# Mutating an antibody Fv against a ribbon-helix-helix antitoxin

The target, a ribbon-helix-helix domain protein from a Bacteroidaceae toxin-antitoxin system: MAKIIEYKTLKKRIVRAISKGNHSTKYIIEAVECELQYRDFCRAIAELQCEGIVSYSDELEGYYLTK

The starting Fv, with heavy chain (HC) and light chain (LC) each numbered sequentially: VH: EVQLVESGGGLVQPGGSLRLSCAASGFTFSTAYMTWVRQAPGKGLEWVSYISGRRGNTYYADSVKGRFTISRDNSKNTLYLQMNSLRAEDTAVYYCARVPNIAGMLLLVVWGQGTLVTVSS VL: DIQMTQSPSSLSASVGDRVTITCQASQDLNIVVNWYQQKPGKAPKLLIYDIETLHTGVPSRFSGSGSGTDFTFTISSLQPEDIATYYCQQQYLYKMTFGQGTKVEIK

In silico complex, binder last:
């Protein structure tokens, strides 16, 4: 059962999920357990990209940690 | 300028097959997500299928799953929709659209003019 | 699967009137909601994405709002060129669903 995750915690969990090898939107959402927060996920991943923490690869169709 | 031009629509009998094409220009096709959306005469919009860019992952609406196949040829900048086992309810104008992936949001920002498919005896 | 129930199905209003269209989602999954305009004989055009953000070049008289399952599209002052059918569209992961559409006419 997915619980609502506080937004700052959601961003941290997204970064951790990516660092553990979850790269696609579906796998990241499953690893974080944020299925009830899809729009929050989209907003968080956009912010992480703007902050330079996360990048998206068109070739691999997935997110990875920048640097 | 970004352009999408659909072709291949026409009259076909129930049970028949038809292949639609969508010629793309003005953007990098090989990494773009692409989709098909249809509109029955006098009715609303219905999402049909989409295909991701480089990996070519495909997704279908339940109404067409098993009968329709979306594909792409990146060397020709062309999107395809193979429609098999056509039914009267598949009668519609079929639009292709470019779908930039913006942080998980799938936006239909550029649409073609549409091609009419009529499934009738 | 999330369904979008759009209302009204049609409306007539005078130039300068405030027009409001609503969409209700069948489930509260924190969805992305977009709005499209389709003029007669033309392909649809994206107006608003992510509930409230105007797409580039869209006049400021158009706006969107909402949360949960209830979403609203507003034309603050209806113009003759706004005669069209308007669609809400939800997105969750890889799937999208359109509302039934609202046909807007001038009295």
């Amino acid at each position: 059962m997915a619980k609502i995750i506080e937004y700052k915690t959601l961003k941290k969990r997204i970064v951790r999920a990516i660092s553990k090898g979850n790269h696609s939107t579906k796998y990241i959402i499953e690893a974080v357990e944020c299925e009830l927060q899809y729009r929050d996920f989209c907003r968080a991943i956009a912010e992480l990209q703007c902050e330079g923490i996360v990048s998206y690869s068109d070739e691999l169709e997935g997110y990875y940690l920048t640097k | 300028e970004v352009q999408l031009v659909e072709s291949g629509g026409g009259l076909v009998q129930p049970g028949g097959s038809l292949r639609l094409s969508c010629a793309a220009s003005g953007f990098t096709f090989s990494t773009a997500y692409m989709t098909w959306v249809r509109q029955a005469p006098g009715k609303g919009l219905e999402w049909v299928s989409y295909i991701s860019g480089r990996r070519g992952n495909t997704y279908y609406a339940d109404s067409v799953k098993g009968r329709f196949t979306i594909s792409r040829d990146n060397s020709k900048n062309t999107l395809y929709l193979q429609m098999n086992s056509l039914r009267a309810e598949d009668t519609a104008v079929y639009y292709c659209a470019r779908v930039p992936n913006i942080a998980g949001m799938l936006l239909l920002v550029v649409w073609g003019q549409g091609t009419l498919v009529t499934v009738s005896s | 699967d999330i369904q979008m129930t759009q209302s009204p199905s049609s409306l007539s209003a005078s130039v300068g009137d405030r027009v409001t269209i609503t969409c209700q989602a069948s489930q509260d999954l924190n969805i992305v909601v977009n709005w499209y305009q389709q003029k007669p004989g033309k392909a649809p055009k994206l107006l608003i994405y992510d509930i409230e953000t105007l797409h580039t070049g869209v006049p400021s008289r158009f706006s969107g709002s909402g949360s949960g399952t209830d979403f609203t599209f507003t034309i603050s002052s209806l113009q003759p060129e706004d005669i069209a059918t308007y669609y809400c569209q939800q997105q969750y992961l890889y799937k999208m669903t359109f509302g039934q559409g609202t046909k807007v006419e001038i009295k």

All structures and outcomes here are computed predictions, untested by experiment.

## Mutant 1: HC R54S, LC Q91H

The complex with HC R54S and LC Q91H is predicted to bind less tightly than the template, initially the starting Fv. In CDR-H2, Arg54 forms a salt bridge with target Glu59, which serine exchanges for a hydrogen bond to the backbone of target Asp58. In CDR-L3, His91 rests against target Tyr38 without the hydrogen bond that Gln91 makes. Either loss could contribute.

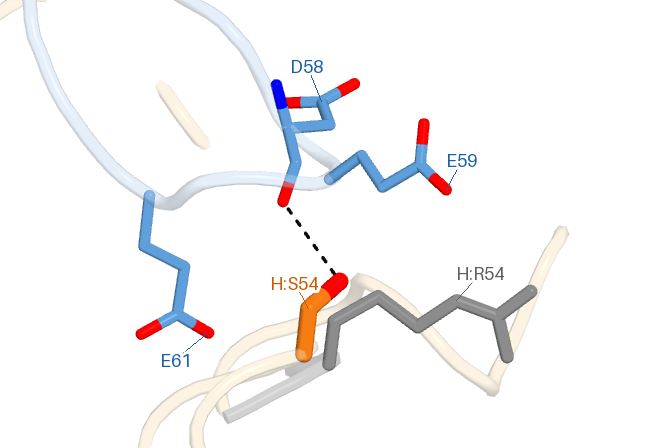
HC R54S beside target Asp58, Glu59 and Glu61, with the old side chain gray, the new one orange and the target blue. Each close-up shows one of several predicted models, with close polar atoms joined by dashes; the text goes by what most predictions agree on, which may be fewer bonds.

## Mutant 2: HC R54I, HC M105I

Combining HC R54I with HC M105I gives a gain in predicted affinity. Ile54 gives up the salt bridge but lies against target Asp58 and Glu59, while HC Arg55 gains contacts with target Glu59 and Leu60. In CDR-H3, Ile105 touches target Cys42 as methionine does, and Asn101 loses its hydrogen bond to target Tyr56. Improved packing may outweigh the lost polar contacts, though the credit cannot be divided. This mutant becomes the template.

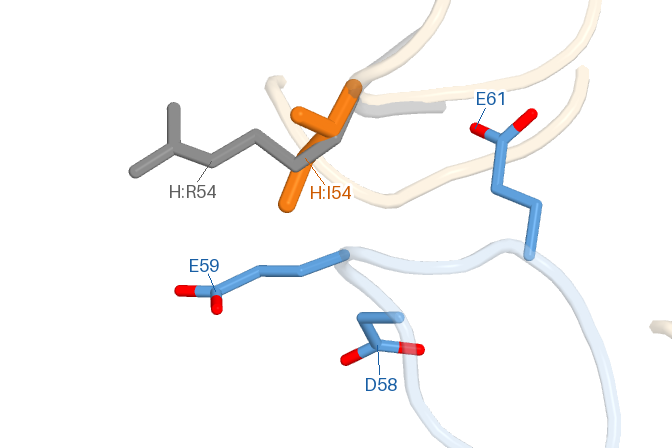
HC R54I with target Asp58, Glu59 and Glu61.

## Mutant 3: LC L29F, LC L93S

With LC L29F and LC L93S, the modelled complex seems more loosely bound. Phe29 in CDR-L1 reaches target Leu36, which leucine only grazes. In CDR-L3, however, the small Ser93 gives up most of leucine's contact with target Tyr38. Uncovering this aromatic ring plausibly costs more than the new contact returns.

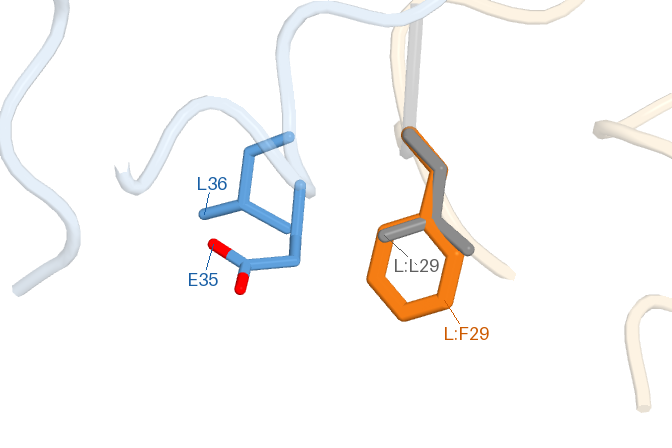
LC L29F with target Glu35 and Leu36.

## Mutant 4: HC A103I, LC L29I

In models of the complex, the HC A103I, LC L29I mutant binds less favorably than the template. Ile103 in CDR-H3 meets the same helical residue as alanine, target Ala46, and Ile29 gains contact with target Leu36. The contacts do not explain the decline, although a branched side chain may fit poorly against the helix.

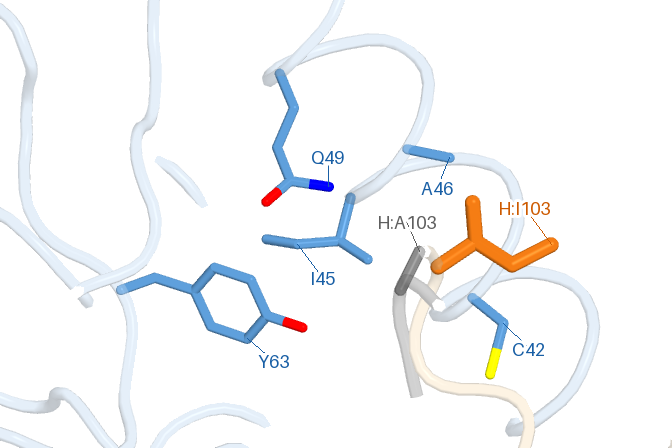
HC A103I with target Cys42, Ile45, Ala46, Gln49 and Tyr63.

## Mutant 5: HC T31N, HC S52Y

The complex with HC T31N and HC S52Y is predicted to bind far less tightly than the template. Asn31 in CDR-H1 turns a packing contact with target Asp58 into a hydrogen bond, but Tyr52 in CDR-H2 loses serine's bond to target Glu61. HC Tyr33 and Gly53 also let go of Glu61, while HC Arg55 and Asn57 form new polar contacts with it. The bulky ring probably disturbs the fit around this carboxylate.

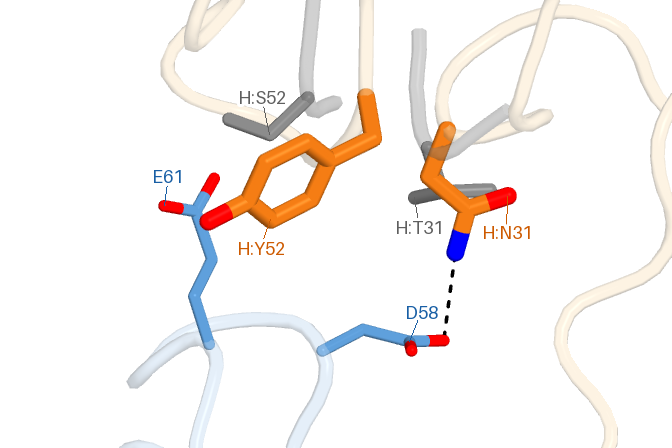
HC T31N and S52Y with target Asp58 and Glu61.

## Mutant 6: HC T31S, HC S52N

Pairing HC T31S with HC S52N gives a large loss of predicted affinity. Ser31, lacking threonine's methyl group, no longer rests on target Asp58. Asn52 still hydrogen-bonds to target Glu61, but HC Tyr33 loses its contact there. Keeping a hydrogen bond thus appears insufficient: the shape of Ser52, the packing of Thr31, or both may matter.

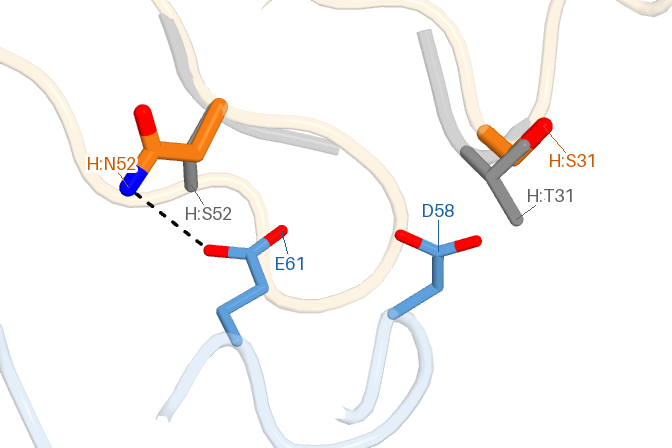
HC S52N and T31S with target Asp58 and Glu61.

## Mutant 7: HC R55W, LC Y94H

With HC R55W and LC Y94H, the modelled complex seems much more loosely bound. Trp55 keeps arginine's hydrogen bonds to target Glu59 and Glu61 but leaves Leu60, and HC Ile54 slips off target Asp58. In CDR-L3, His94 loses only a glancing contact with target Thr25. A flexible, positive side chain probably suits the acidic target loop better than a rigid indole.

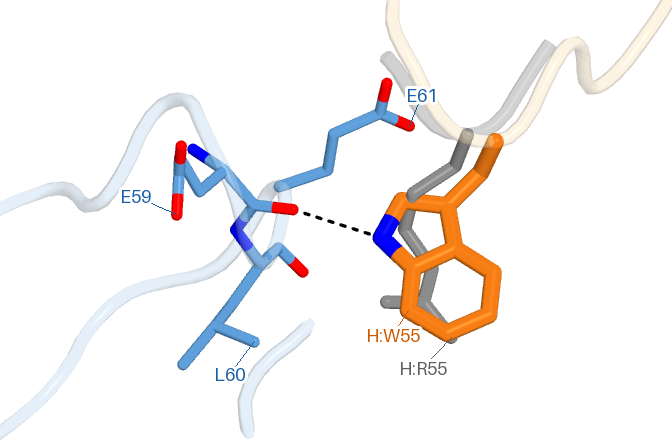
HC R55W with target Glu59, Leu60 and Glu61.

## Mutant 8: LC I31L, LC K95P

In models of the complex, the LC I31L, K95P mutant binds far less favorably than the template and finds no reliable pose. In the template, Ile31 of CDR-L1 only brushes target Arg39, and Lys95 of CDR-L3 makes no lasting contact. An indirect effect is likely, since proline restricts the backbone and could reshape CDR-L3.

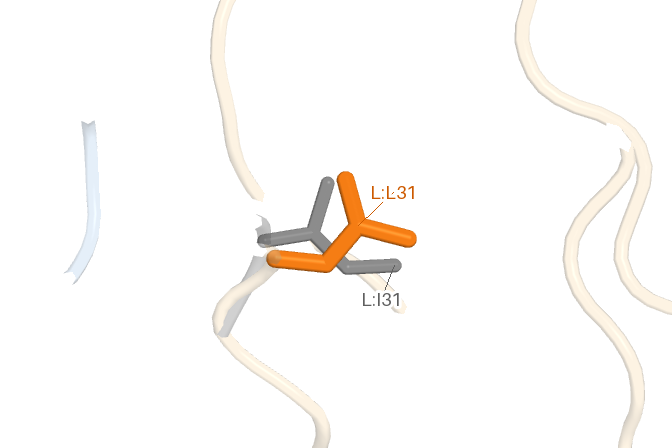
LC I31L laid onto the template's pose, with no target residue close enough to draw.

## Mutant 9: HC Y33F, HC G53T

The complex with HC Y33F and HC G53T is predicted to bind far less tightly than the template. Phe33 in CDR-H1 lacks the hydroxyl that bonds to target Tyr56, and it also leaves target Glu61. In CDR-H2, Thr53 loses the hydrogen bond from glycine's backbone to Glu61, perhaps because a branched residue cannot adopt the same conformation. A new bond from HC Asn57 to Glu61 does not appear to compensate.

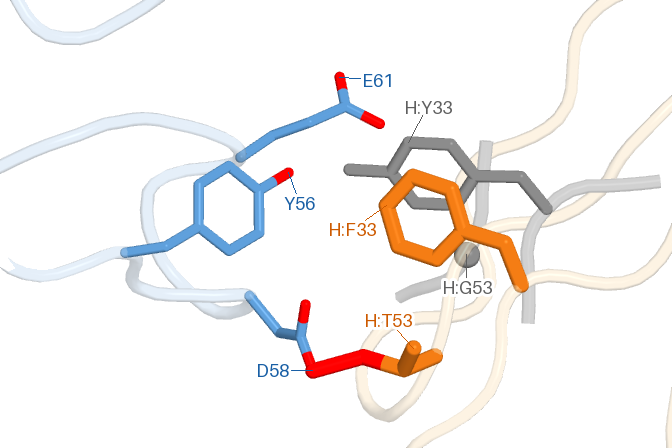
HC Y33F and G53T with target Tyr56, Asp58 and Glu61.

## Mutant 10: HC G104S, LC I31L

Combining HC G104S with LC I31L raises the predicted affinity. Gly104 in CDR-H3 bonds to target Tyr38 through its backbone. Serine keeps that bond and adds others to target Thr25 and Tyr63, so its small polar side chain is the likelier source of the gain. Leu31 remains marginal to target Arg39, and its acceptance here points to K95P as the problem in mutant 8. This mutant becomes the template.

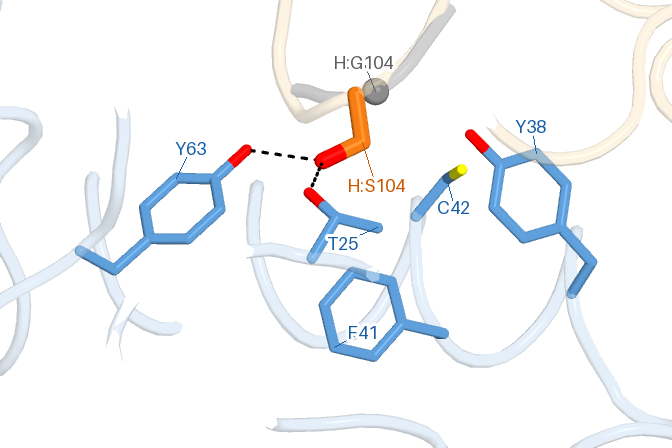
HC G104S with target Thr25, Tyr38, Phe41, Cys42 and Tyr63.

## Mutant 11: HC I54S, HC S104G

With HC I54S and HC S104G, the modelled complex seems more loosely bound. Returning to Gly104 removes the bonds to target Thr25 and Tyr63. Ser54 trades isoleucine's packing on target Asp58 for a bond to its backbone, and LC Leu93 loses target Thr25 and Lys26. The result is consistent with a useful Ser104, but does not isolate it.

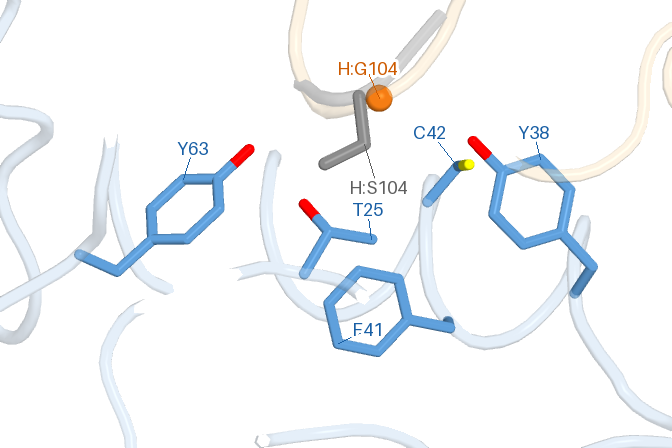
HC S104G with target Thr25, Tyr38, Phe41, Cys42 and Tyr63.

## Mutant 12: HC I54E, LC Y92P

In models of the complex, the HC I54E, LC Y92P mutant binds far less favorably than the template, with no dependable pose. Glu54 would bring negative charge beside target Asp58, Glu59 and Glu61. Pro92 removes a ring that lies against target Tyr38 and hydrogen-bonds to the Glu35 backbone, and it constrains CDR-L3. Either repulsion or loop distortion could be responsible.

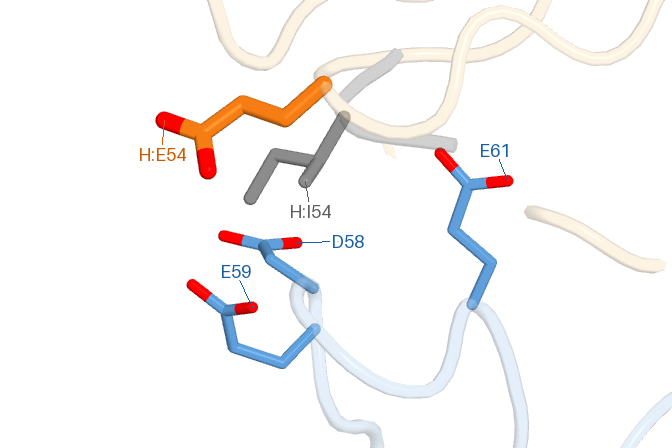
HC I54E laid onto the template's pose, with target Asp58, Glu59 and Glu61.

## Mutant 13: HC I54S, LC Y92H

The complex with HC I54S and LC Y92H is predicted to bind far less tightly than the template. Ser54 behaves as in mutant 11, and LC Leu93 again loses target Thr25 and Lys26. His92 preserves tyrosine's contacts with target Glu35 and Tyr38, so the contacts leave the size of the drop unexplained. Serine at HC 54 has now accompanied a decline with each partner mutation.

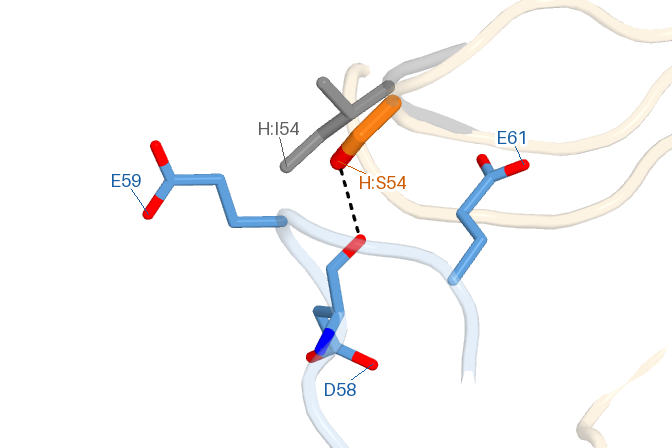
HC I54S with target Asp58, Glu59 and Glu61.

## Mutant 14: LC N30F, LC Q91F

Pairing LC N30F with LC Q91F gives a large loss of predicted affinity and no trustworthy pose. In the template, Asn30 of CDR-L1 hydrogen-bonds to the backbone of target Arg39 and Asp40 at the start of a helix, and Gln91 bonds to target Tyr38. Phenylalanine side chains can replace neither interaction, and their bulk may also crowd the site.

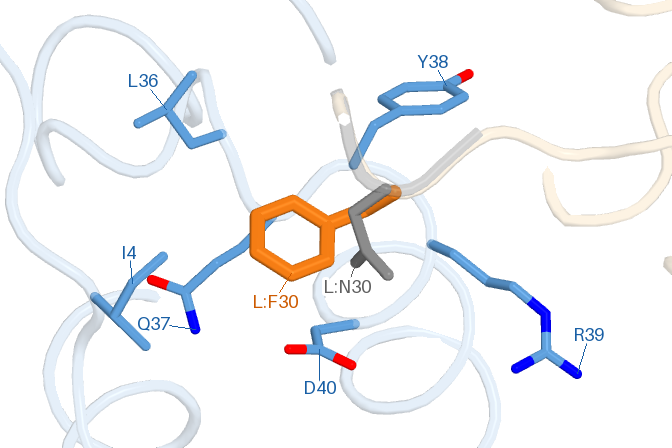
LC N30F laid onto the template's pose, with target Ile4 and Leu36 through Asp40.

## Mutant 15: HC Y33K, HC P100E

With HC Y33K and HC P100E, the modelled complex seems more tightly bound. Lys33 no longer packs against target Glu61 but, unlike phenylalanine, keeps the hydrogen bond to Tyr56, and its charge may suit the acidic surroundings. Neither proline nor glutamate at 100 steadily touches the target, though the exchange could relax CDR-H3. HC Ala103 now reaches target Ile45, and LC Asn30 and Leu93 gain hydrogen bonds to target Tyr38. The mutations share the credit, and this mutant becomes the template.

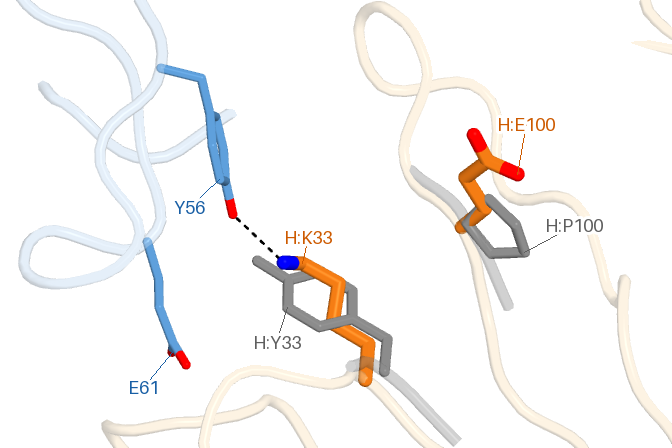
HC Y33K and P100E with target Tyr56 and Glu61.

## Mutant 16: HC G56S, LC K95L

In models of the complex, the HC G56S, LC K95L mutant binds about as favorably as the template, which is retained. Ser56 in CDR-H2 only skims target Glu61, like glycine, and LC 95 still makes no lasting contact. The backbone of LC Leu93 loses its bond to target Tyr38 at little apparent cost. Tolerance of Leu95 suggests that mutant 8 suffers from gaining proline rather than losing lysine.

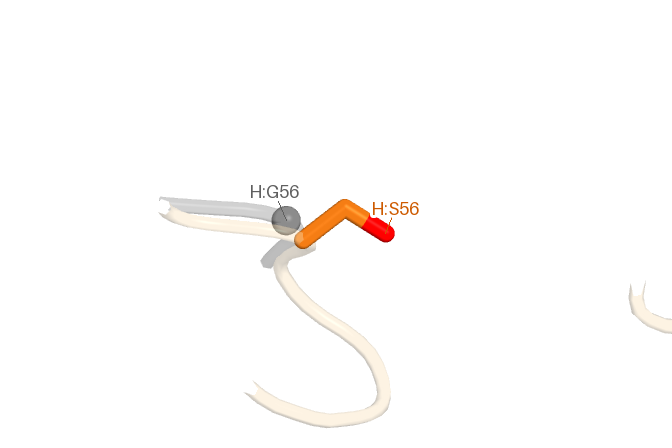
HC G56S, with no target residue close enough to draw.

## Mutant 17: LC L29K, LC H55Y

The complex with LC L29K and LC H55Y is predicted to bind about as tightly as the template, which stays unchanged. Lys29, like leucine, only grazes target Leu36 and Tyr38, and neither residue at 55 in CDR-L2 engages the target steadily. Together with mutants 3 and 4, this suggests that hydrophobic contact from LC 29 offers little.

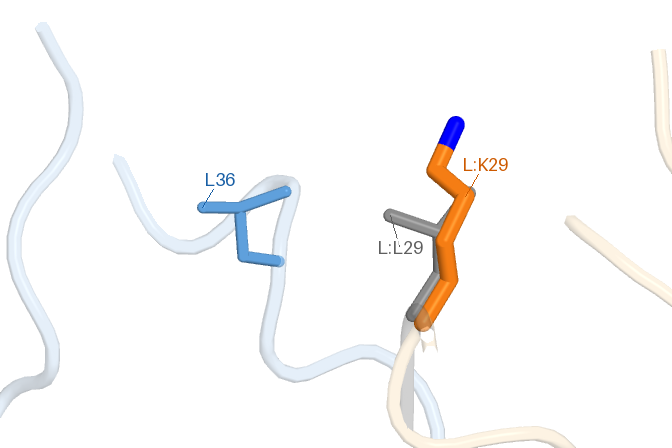
LC L29K with target Leu36.

## Mutant 18: HC N101D, LC Y92N

Combining HC N101D with LC Y92N leaves the predicted affinity about level, and the template is kept. Asp101 in CDR-H3, like asparagine, makes only slight contact with target Tyr56 and Tyr63. Asn92 stays against target Tyr38 but loses Glu35, while HC Ala103 leaves target Ile45 and LC Leu93 loses its backbone bond to Tyr38. The Glu35 contact therefore seems dispensable, unless Asp101 offsets its loss.

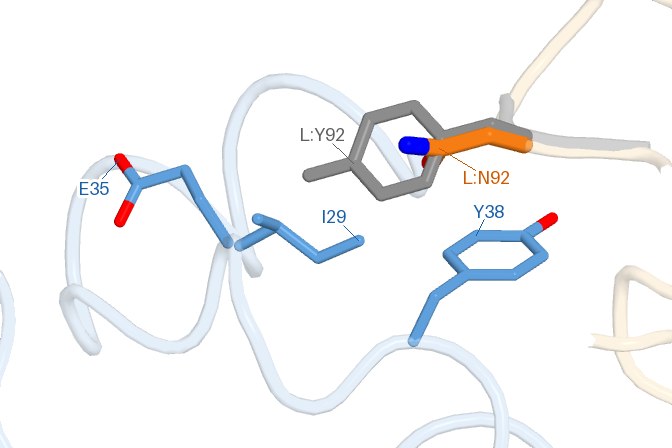
LC Y92N with target Ile29, Glu35 and Tyr38.

## The resulting design

Mutant 15 is the best design overall, with a confidently modelled interface and far better predicted binding than the starting Fv. It carries HC Y33K, R54I, P100E, G104S and M105I, together with LC I31L.

Its sequence: VH: EVQLVESGGGLVQPGGSLRLSCAASGFTFSTAKMTWVRQAPGKGLEWVSYISGIRGNTYYADSVKGRFTISRDNSKNTLYLQMNSLRAEDTAVYYCARVENIASILLLVVWGQGTLVTVSS VL: DIQMTQSPSSLSASVGDRVTITCQASQDLNLVVNWYQQKPGKAPKLLIYDIETLHTGVPSRFSGSGSGTDFTFTISSLQPEDIATYYCQQQYLYKMTFGQGTKVEIK

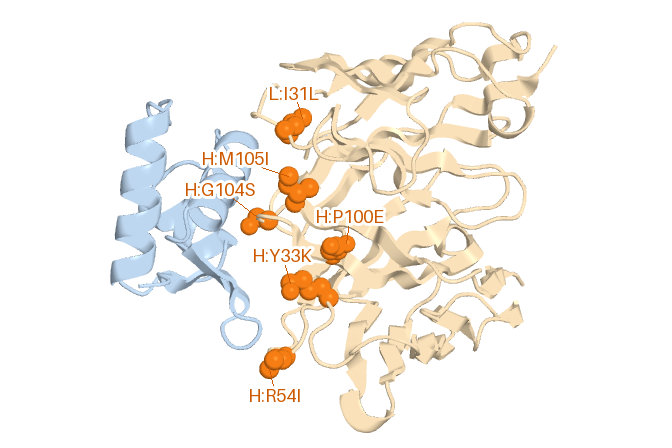
The final complex, with the target pale blue, the Fv pale orange and the side chains that differ from the start as orange spheres.

## What the predictions favor

Because the mutations come in pairs, preferences at single positions are inferences. Around target Tyr56 and the acidic stretch from Asp58 to Glu61, the predictions favor a hydrogen-bonding side chain at HC 33, with lysine in the best design. They also favor Thr31 against Asp58, compact Ser52 and Gly53 around Glu61, isoleucine for packing at 54 and arginine at 55.

In CDR-H3, they favor a small Ala103 against target Ile45 and Ala46, a hydrophobic Ile105 against Cys42, and Ser104 bonding to Thr25, Tyr38 and Tyr63.

Target Tyr38 and Arg39 anchor the LC. The favored arrangement has Asn30 bonding to the target backbone, Gln91 bonding to Tyr38 and Leu93 covering its ring. Val32, Ile51 and the Asp50 salt bridge also hold Arg39, but are never varied.

The predictions argue against serine or negative charge at HC 54, larger residues at HC 52, 53 and 103, and tryptophan at HC 55. In the LC, they disfavor phenylalanine at 30 and 91, histidine at 91 and 92, and proline at 92 and 95. The substitutions tried at peripheral HC 56, HC 101 and LC 55 make little predicted difference.